A short helical protein that has to hold a phosphatase by the rim of its active site faces a mixed surface. The target here is a histidine phosphatase family protein from Alphaproteobacteria, and enzymes of this family carry a catalytic histidine in an RHG motif, which in this chain is R8, H9 and G10. Everything below, structures and outcomes alike, was computed; nothing was measured in the laboratory, and whether any of these designs really binds is unknown.

Target sequence: MKRLAILRHGKSSWADAGMDDFERPLSDRGRKAAGRVGEELKARKLHFDLVLASAATRVRETVAGVGEEYKLGPDVRFDDELYGASEEMLLAVIRALPEKMQSALIVGHNPGLEQVVAALTRNDAAGLRDRVEGKFPTAALAVIDLPVEQWEAVEVGVGTIVELIVPRELD

The site combines three kinds of chemistry. Positive charge comes from the target's R8, K11, R29, R58 and R168. Two exposed aromatic rings, W14 and Y83, offer broad greasy surfaces. Between them lie small or polar loop residues, such as S12, A17, G18, G84 and S86, along with two acids, D20 and D21. A binder has to answer each patch with a suitable side chain, and neighbouring patches want different things.

The starting binder is a 63-residue minibinder.

Starting design: MIEKFDDEDEFEDYLEDLLEILEYLIIQEKGVDLSDPEEKEEFKEIMKDFSDNKFKNKKEYIR

Folding the sequences together gives this model.
Amino acid sequence: MKRLAILRHGKSSWADAGMDDFERPLSDRGRKAAGRVGEELKARKLHFDLVLASAATRVRETVAGVGEEYKLGPDVRFDDELYGASEEMLLAVIRALPEKMQSALIVGHNPGLEQVVAALTRNDAAGLRDRVEGKFPTAALAVIDLPVEQWEAVEVGVGTIVELIVPRELD
Amino acid sequence: MIEKFDDEDEFEDYLEDLLEILEYLIIQEKGVDLSDPEEKEEFKEIMKDFSDNKFKNKKEYIR
């Protein structure tokens, strides 16, 4: 059993709408949402052996905000290729995860994240997949259990969403 | 078609999603290579022009 979590970055700042998009920072609301994700991870005792993240500023700031509330794990890596990554690229990244890692967190951007969550998972009685409403909002986190012994064996349609955290829906 | 939003936060949420779709389409469908400085600069200008246009007209989106 492997565990994969998918986190979309927090809400961006539009104070300078015309700035370089790669460098666009979080808004104050996005920073608060990142902190709230960290609090929820802490409360639920969700741990990750590896964090892979887009190198875009808003993702770096999301990871930092989560990390202020809860240590994300011993290994955090930033990679430019996750910026605007497709579902296919994300699947390849997941299948290439080091086999010694039992859990991983990927932090990045839609639409690729929403697509890969949908592709990896099937509906269950809890209906968490349906609750995404065909969209994965900023700062949303999905925890997926994958019934495989190796990351390289991950296939579409076999995972189950076991946690869904959407900060704007929290009290 | 122009959507109407209750406030600036809703408009910004809409723009967040729209710009990420645009960045995805430019990178994946048009095949822009962001490691190439000339293609990266073109990408920046496309994204800047799009976001500036939306914010220039934001009052048309808010009730």

Its first helix lays a row of acids (D9, E12, D13, E16, D17, E20, E23) along the target's basic residues, with L15, L19, Y24 and I27 supplying greasy contacts. Its second helix brings F43, K44, M47, K48, S51, D52 and F55 to Y83, W14 and the loop and helix around A17 to D21. In each trial, one or more mutations were made in the best design so far, called the working design, and a variant replaced it only if it scored above it.

Trial 1 was E16R. In the middle of the first helix, the binder's E16 touched K11, S12, W14 and T138 of the target, and its side chain hydrogen-bonded to S12, both to the backbone and to the side chain. The mutation replaced a negative charge with a longer, positive one. The variant scored far below the working design, which stayed as it was. The model could not settle on a placement for the binder, so there are no new contacts to read. A likely reason is charge: arginine would bring a positive group towards K11, where the glutamate had been a natural partner.

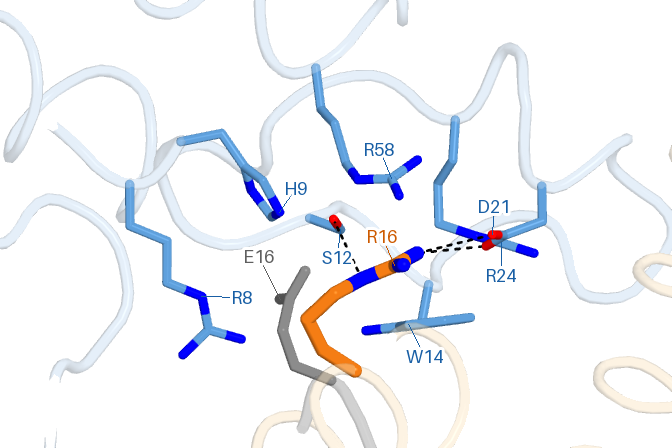
Close-up of E16R, with the old side chain in gray, the new one in orange and target residues including R8, S12, W14 and R58 in blue. Only one of the repeated predictions is pictured each time, with dashes for its possible hydrogen bonds; the discussion ignores those that don't recur across predictions.

Trial 2, F43I, moved to the second helix. There the binder's F43 lay against the target's Y83, ring near ring, and isoleucine would keep the greasy character while giving up the aromatic ring. This variant scored below the working design and was not kept. I43 held no steady contact with the target, and E16 also lost its touch on W14. The smaller, non-aromatic side chain probably could not replace what phenylalanine offered to Y83.

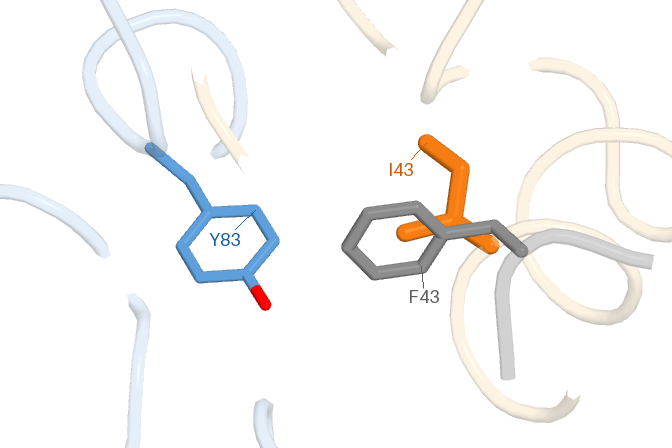
Close-up of F43I beside the target's Y83.

Trial 3 combined E16W + E20N + I21E + D52V. E16 had the contacts described above. E20, one turn further along the first helix, formed salt bridges with R8 and R58, hydrogen-bonded to H9, H109 and the backbone of N110, and rested against both histidines. I21 only grazed P111, while D52 on the second helix hydrogen-bonded to the backbone of G18. The combination scored far below the working design, with no reliable placement. Two acids facing a basic site were lost at once, which may have contributed, but four changes made together cannot be told apart.

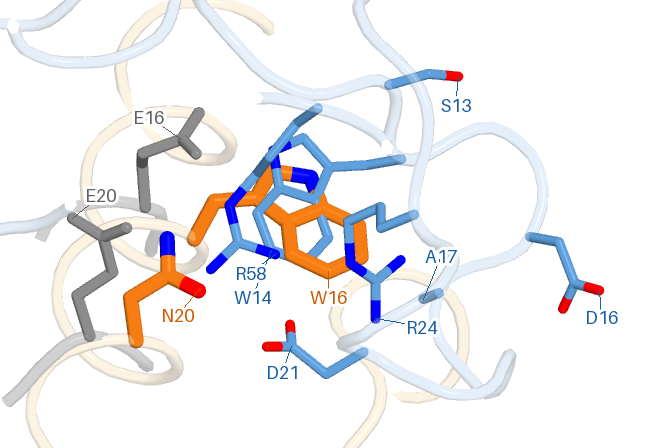
Close-up of E16W and E20N laid onto the earlier design's pose, with target residues including W14, D21, R24 and R58.

Trial 4 was L19M, a swap of one greasy side chain for another that is longer and more flexible. The binder's L19 sat on the first helix against the target's W14. The variant scored above the working design and replaced it, so M19 was carried forward. M19 still rested on W14, so the listed contacts do not explain the gain; methionine's flexibility may have let it fit the ring a little better.

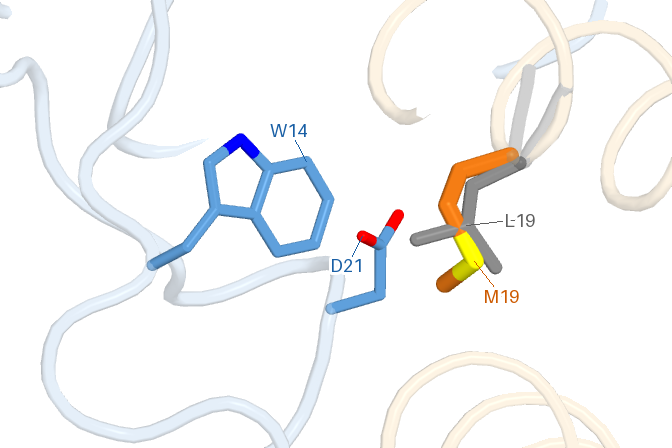
Close-up of L19M near the target's W14 and D21.

Trial 5, S51Q, lengthened a small polar side chain on the second helix. S51 hydrogen-bonded to the backbone of the target's A17. The result was level with the working design, so serine stayed. Q51 kept that hydrogen bond, gained another to R24, and touched W14 and A17. Against this, E12 lost its contact with K11 and F55 its contact with A17. The new contacts may simply have been offset by the lost ones.

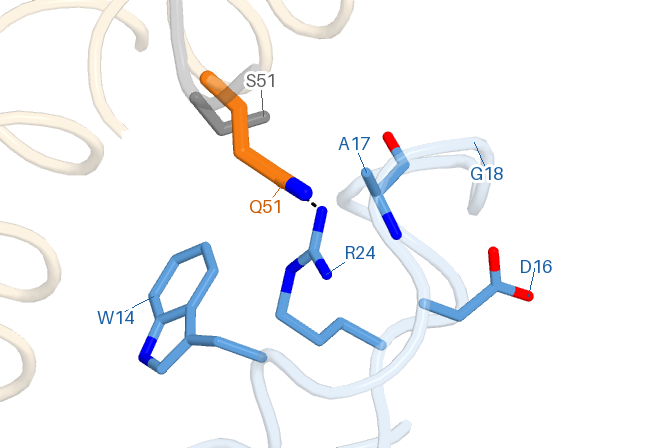
Close-up of S51Q with the target's W14, A17, G18 and R24.

Trial 6 joined E16A + E23M + S51M + F55L. In the working design, E16 now touched K11, S12 and T138 and kept its hydrogen bonds to S12. E23, near the end of the first helix, had a mixed role: it paired with R58, hydrogen-bonded to Y83 and lay against Y83 and G84, yet it also sat close to the target's D21, another negative charge. S51 held the backbone of A17, and F55 covered W14 and A17. The variant scored below the working design and was dropped. A16 only brushed R8 and W14. M23 rested on Y83, G84 and H109, M51 on W14 and A17, and L55 on A17 alone, while E12 lost K11. The loss of polar contacts at position 16 may have mattered, but the trial cannot assign blame.

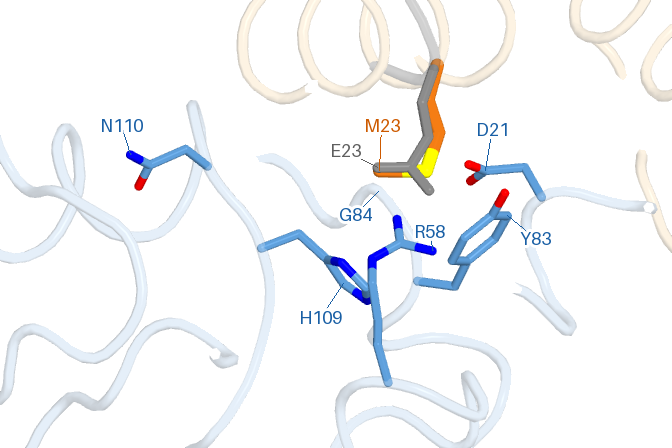
Close-up of E23M with target residues including D21, R58, Y83 and H109.

Trial 7 brought together E16T + D17T + Q28L + L34A. E16 was as before. D17 formed a salt bridge with R8. Q28, at the end of the first helix, touched S86 and hydrogen-bonded to the backbone of G84, and L34, in the loop between the helices, lay on Y83. This variant scored far below the working design, and the model gave no trustworthy placement. The combination removed two negative charges from the basic patch, a plausible but unproven part of the cause.

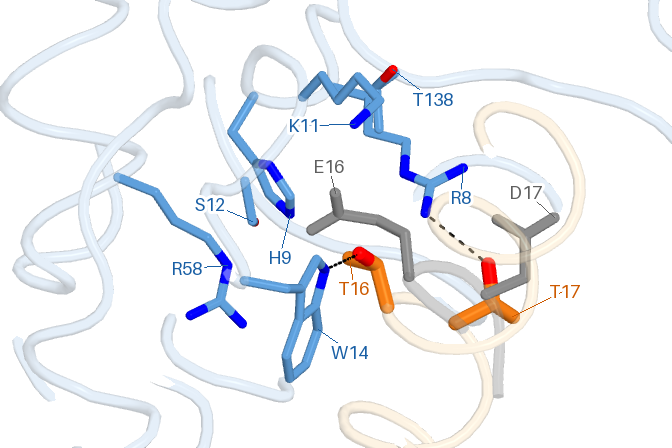
Close-up of E16T and D17T with target residues including R8, K11, S12 and T138.

Trial 8 was E20L alone, a clean test of the glutamate that met R8, R58, H9, H109 and the backbone of N110. Leucine is of similar size but has no charge and cannot form hydrogen bonds through its side chain. The score fell far below that of the working design. The binder shifted on the target: L20 now lay on Y83 and H109, E10 reached K135, and D9 touched R168 but lost its backbone hydrogen bond to K11. E12 lost its contacts with K11 and W14. Leucine probably could not satisfy the charged and polar groups that glutamate had met.

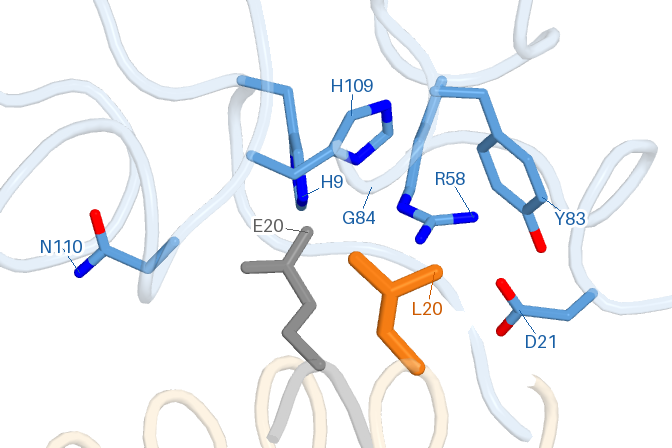
Close-up of E20L with target residues including H9, R58, Y83 and H109.

Trial 9 tested D13E + D17Q + E20Y + F43Q. D13 formed salt bridges with K11 and R168, D17 with R8, and E20 with R8 and R58, while F43 lay on Y83. The variant scored far below the working design and found no dependable placement. Losing the acid at position 20 may again have weighed heavily, though the other three changes cloud the reading.

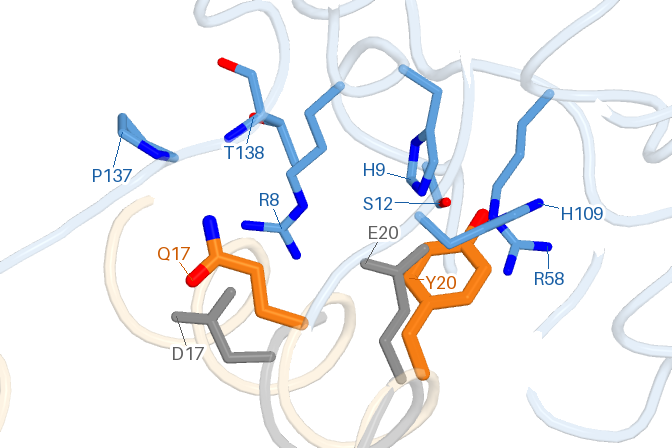
Close-up of E20Y and D17Q laid onto the earlier design's pose, with target residues including R8, H9, R58 and H109.

Trial 10 was I21V, which trimmed a greasy side chain that only grazed the target's P111. It scored level with the working design, and isoleucine was retained. V21 grazed P111 in the same way. A small change in size at the edge of the interface would be expected to matter little.

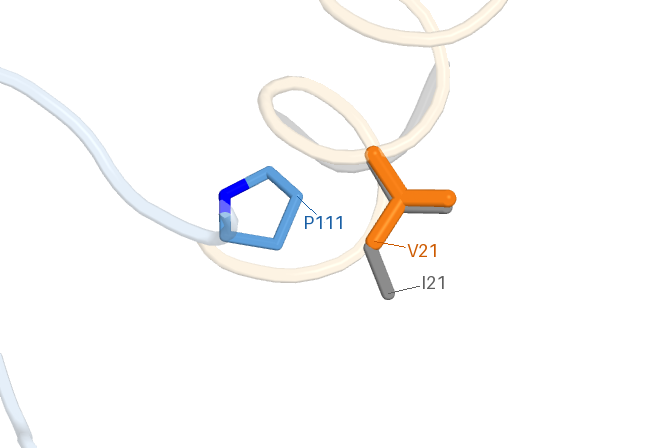
Close-up of I21V near the target's P111.

Trial 11 combined E12I + D17E + L34F + F55Y. E12 formed a salt bridge with K11 and touched W14, D17 paired with R8, L34 rested on Y83, and F55 covered W14 and A17. The variant scored far below the working design, again without a placement to trust. E12I removed a charge facing K11, which may have hurt, whereas D17E kept its charge; the trial cannot say which change did the harm.

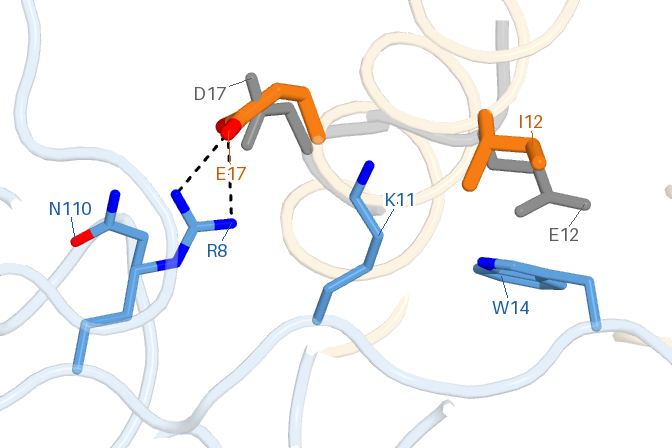
Close-up of E12I and D17E with the target's R8, K11, W14 and N110.

Trial 12 was E16N + M19L + Y24T + K48T. It put leucine back at position 19, where M19 touched W14. E16 held S12 and touched K11 and T138, Y24 lay against S86 and P111, and K48 on the second helix rested on G18. The score dropped far below the working design, and no secure placement emerged. Asparagine is shorter than glutamate and uncharged, a possible reason, but the four effects cannot be separated.

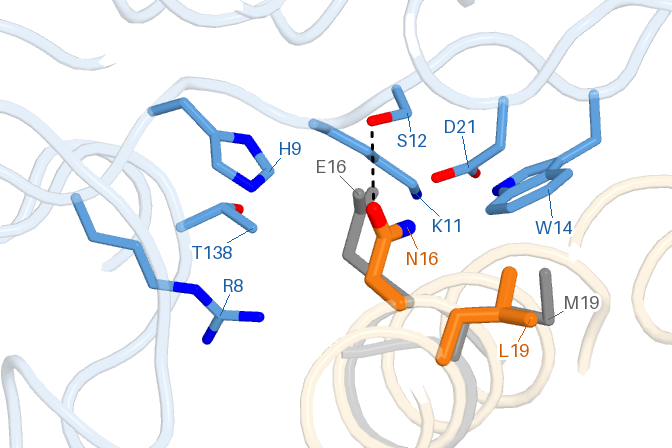
Close-up of E16N and M19L with target residues including K11, S12, W14 and T138.

Trial 13, L15W, placed a much larger aromatic side chain where the binder's L15 met the target's W14 from the first helix. It scored below the working design, so leucine stayed. W15 still touched W14, but E12 lost K11 and E23 lost G84. The extra bulk may have disturbed those neighbours.

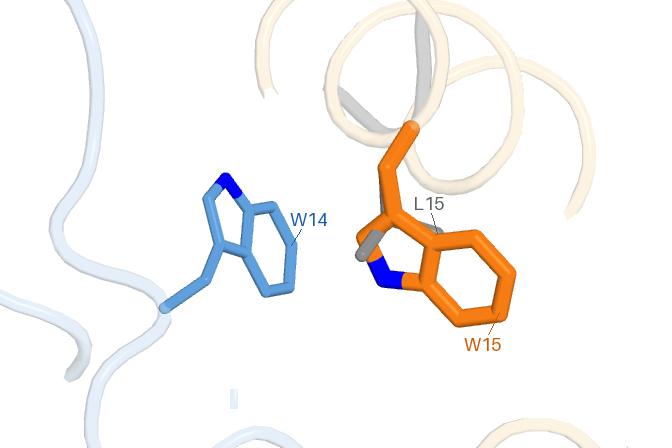
Close-up of L15W beside the target's W14.

Trial 14, L15Q, tried the same position with a polar side chain against the same W14 contact. This too scored below the working design. Q15 kept touching W14, while E12 again lost K11, E23 lost G84, and S51 lost its hydrogen bond to the backbone of A17. Glutamine's polarity is probably a poorer match for the tryptophan's greasy surface.

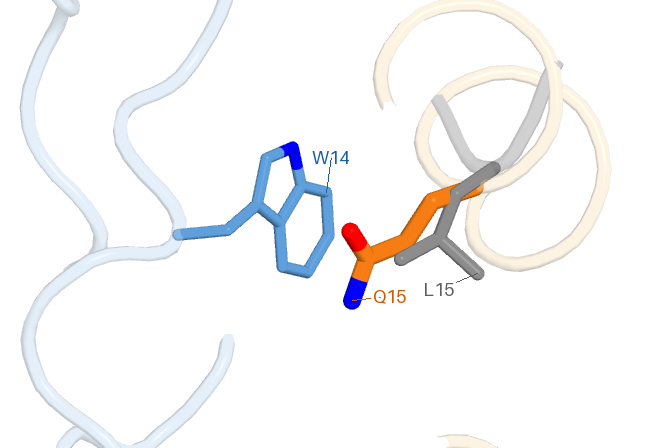
Close-up of L15Q beside the target's W14.

Trial 15 was Y24Q, exchanging an aromatic side chain that lay against S86 and P111 for a smaller polar one. The two designs scored level, and tyrosine was kept. Q24 touched G84, S86 and P111 and hydrogen-bonded to the backbone of A85, and I21 settled more firmly on P111, while E12 lost K11. The added hydrogen bond may have made up for the lost ring.

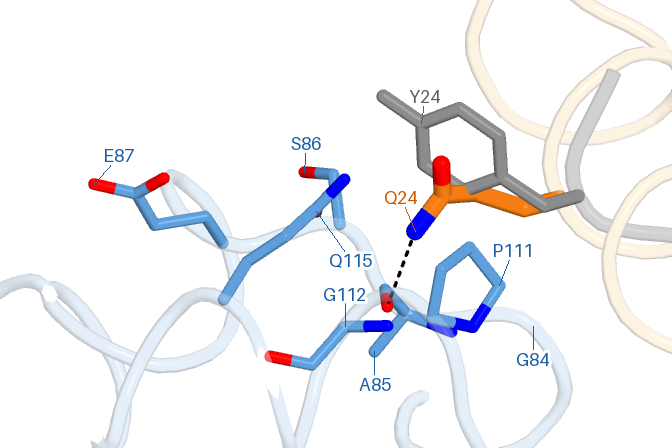
Close-up of Y24Q with target residues including G84, A85, S86 and P111.

Trial 16 was E23K, a reversal of charge at the position caught between R58, which it paired with, and D21, which shared its negative charge. E23 also hydrogen-bonded to Y83 and touched Y83 and G84. The variant scored above the working design and became the new one. K23 kept touching Y83 and G84 and hydrogen-bonded to H109, but now sat near R58 with the same charge. E20 gained N110 as a contact and lost its touch on H9, its salt bridge with R58 and its hydrogen bond to H109. Relief from the clash of charge with D21 may explain the gain, although the contacts alone show costs as well.

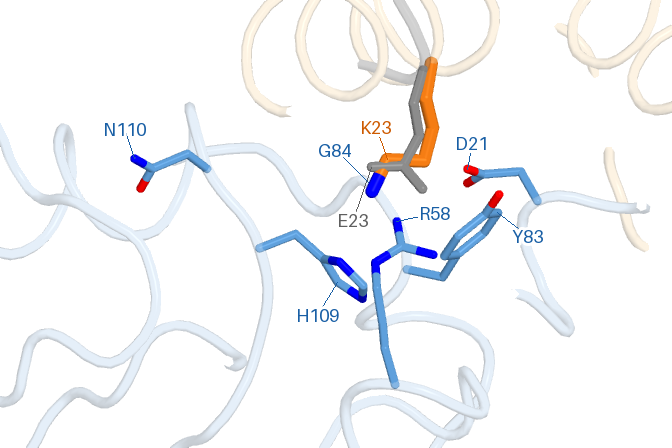
Close-up of E23K with target residues including D21, R58, Y83 and H109.

Trial 17 joined K23M + K48R + D52K + F55L. K23 had the contacts just described, including its unfavorable closeness to R58. K48 rested on G18, D52 now only skimmed A17 and G18, and F55 covered W14 and A17. The combination scored above the working design, and all four mutations were carried forward. M23 lay on Y83, G84 and H109, and E20 recovered H9, R58 and H109 while giving up its touch on N110. R48 stayed on G18, K52 made fuller contact with A17 and G18, and L55 held W14 and A17. An uncharged side chain at position 23 avoids repelling either D21 or R58, which may have helped, but the gain belongs to the set.

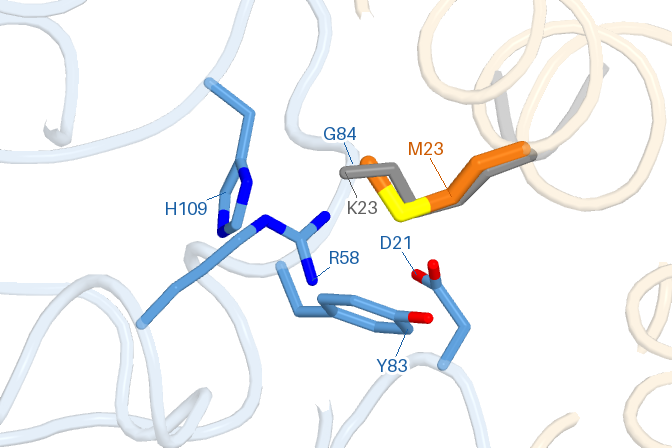
Close-up of K23M with the target's D21, R58, Y83, G84 and H109.

That last variant is the best design overall, predicted to be far better than the start. It carries L19M, E23M, K48R, D52K and F55L.

Final design: MIEKFDDEDEFEDYLEDLMEILMYLIIQEKGVDLSDPEEKEEFKEIMRDFSKNKLKNKKEYIR

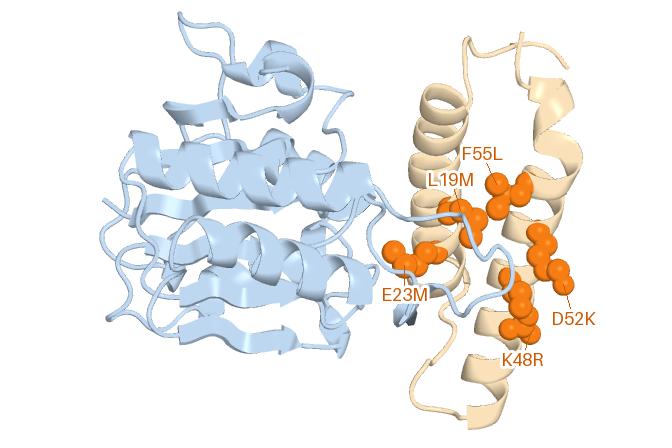
The whole final complex, with the target in pale blue, the binder in pale orange and the side chains that differ from the start as orange spheres.

What does this target want from a binder? The predictions favor acids facing its basic patch. Position 20 is the clearest case: leucine alone was costly, and the combinations with asparagine or tyrosine there also failed to improve the score. Position 16 favors glutamate, which meets S12 and K11; arginine alone scored far lower, and tryptophan, alanine, threonine and asparagine appeared only in lower-scoring combinations. D9, E12, D13 and D17 form salt bridges with the same patch and are sensible to keep, though the last three were changed only in combinations, and D9 not at all.

Against W14, the predictions favor greasy side chains of moderate size: leucine at position 15, where both tryptophan and glutamine scored lower, and methionine at 19. Against Y83, they favor phenylalanine at 43 over isoleucine. Position 23, between D21 and R58, is best not left as glutamate: lysine alone helped, and methionine belonged to the best set, though it also appeared in a weaker one. Positions 21, 24 and 51 tolerated the single changes tried, valine, glutamine and glutamine respectively. On the second helix, arginine at 48, lysine at 52 and leucine at 55 came in with a winning set, so their separate worth remains open. The main things to avoid are taking acids away from the basic patch, putting a positive charge at 16, and trading good greasy contacts on the two aromatic rings for polar or ill-sized ones.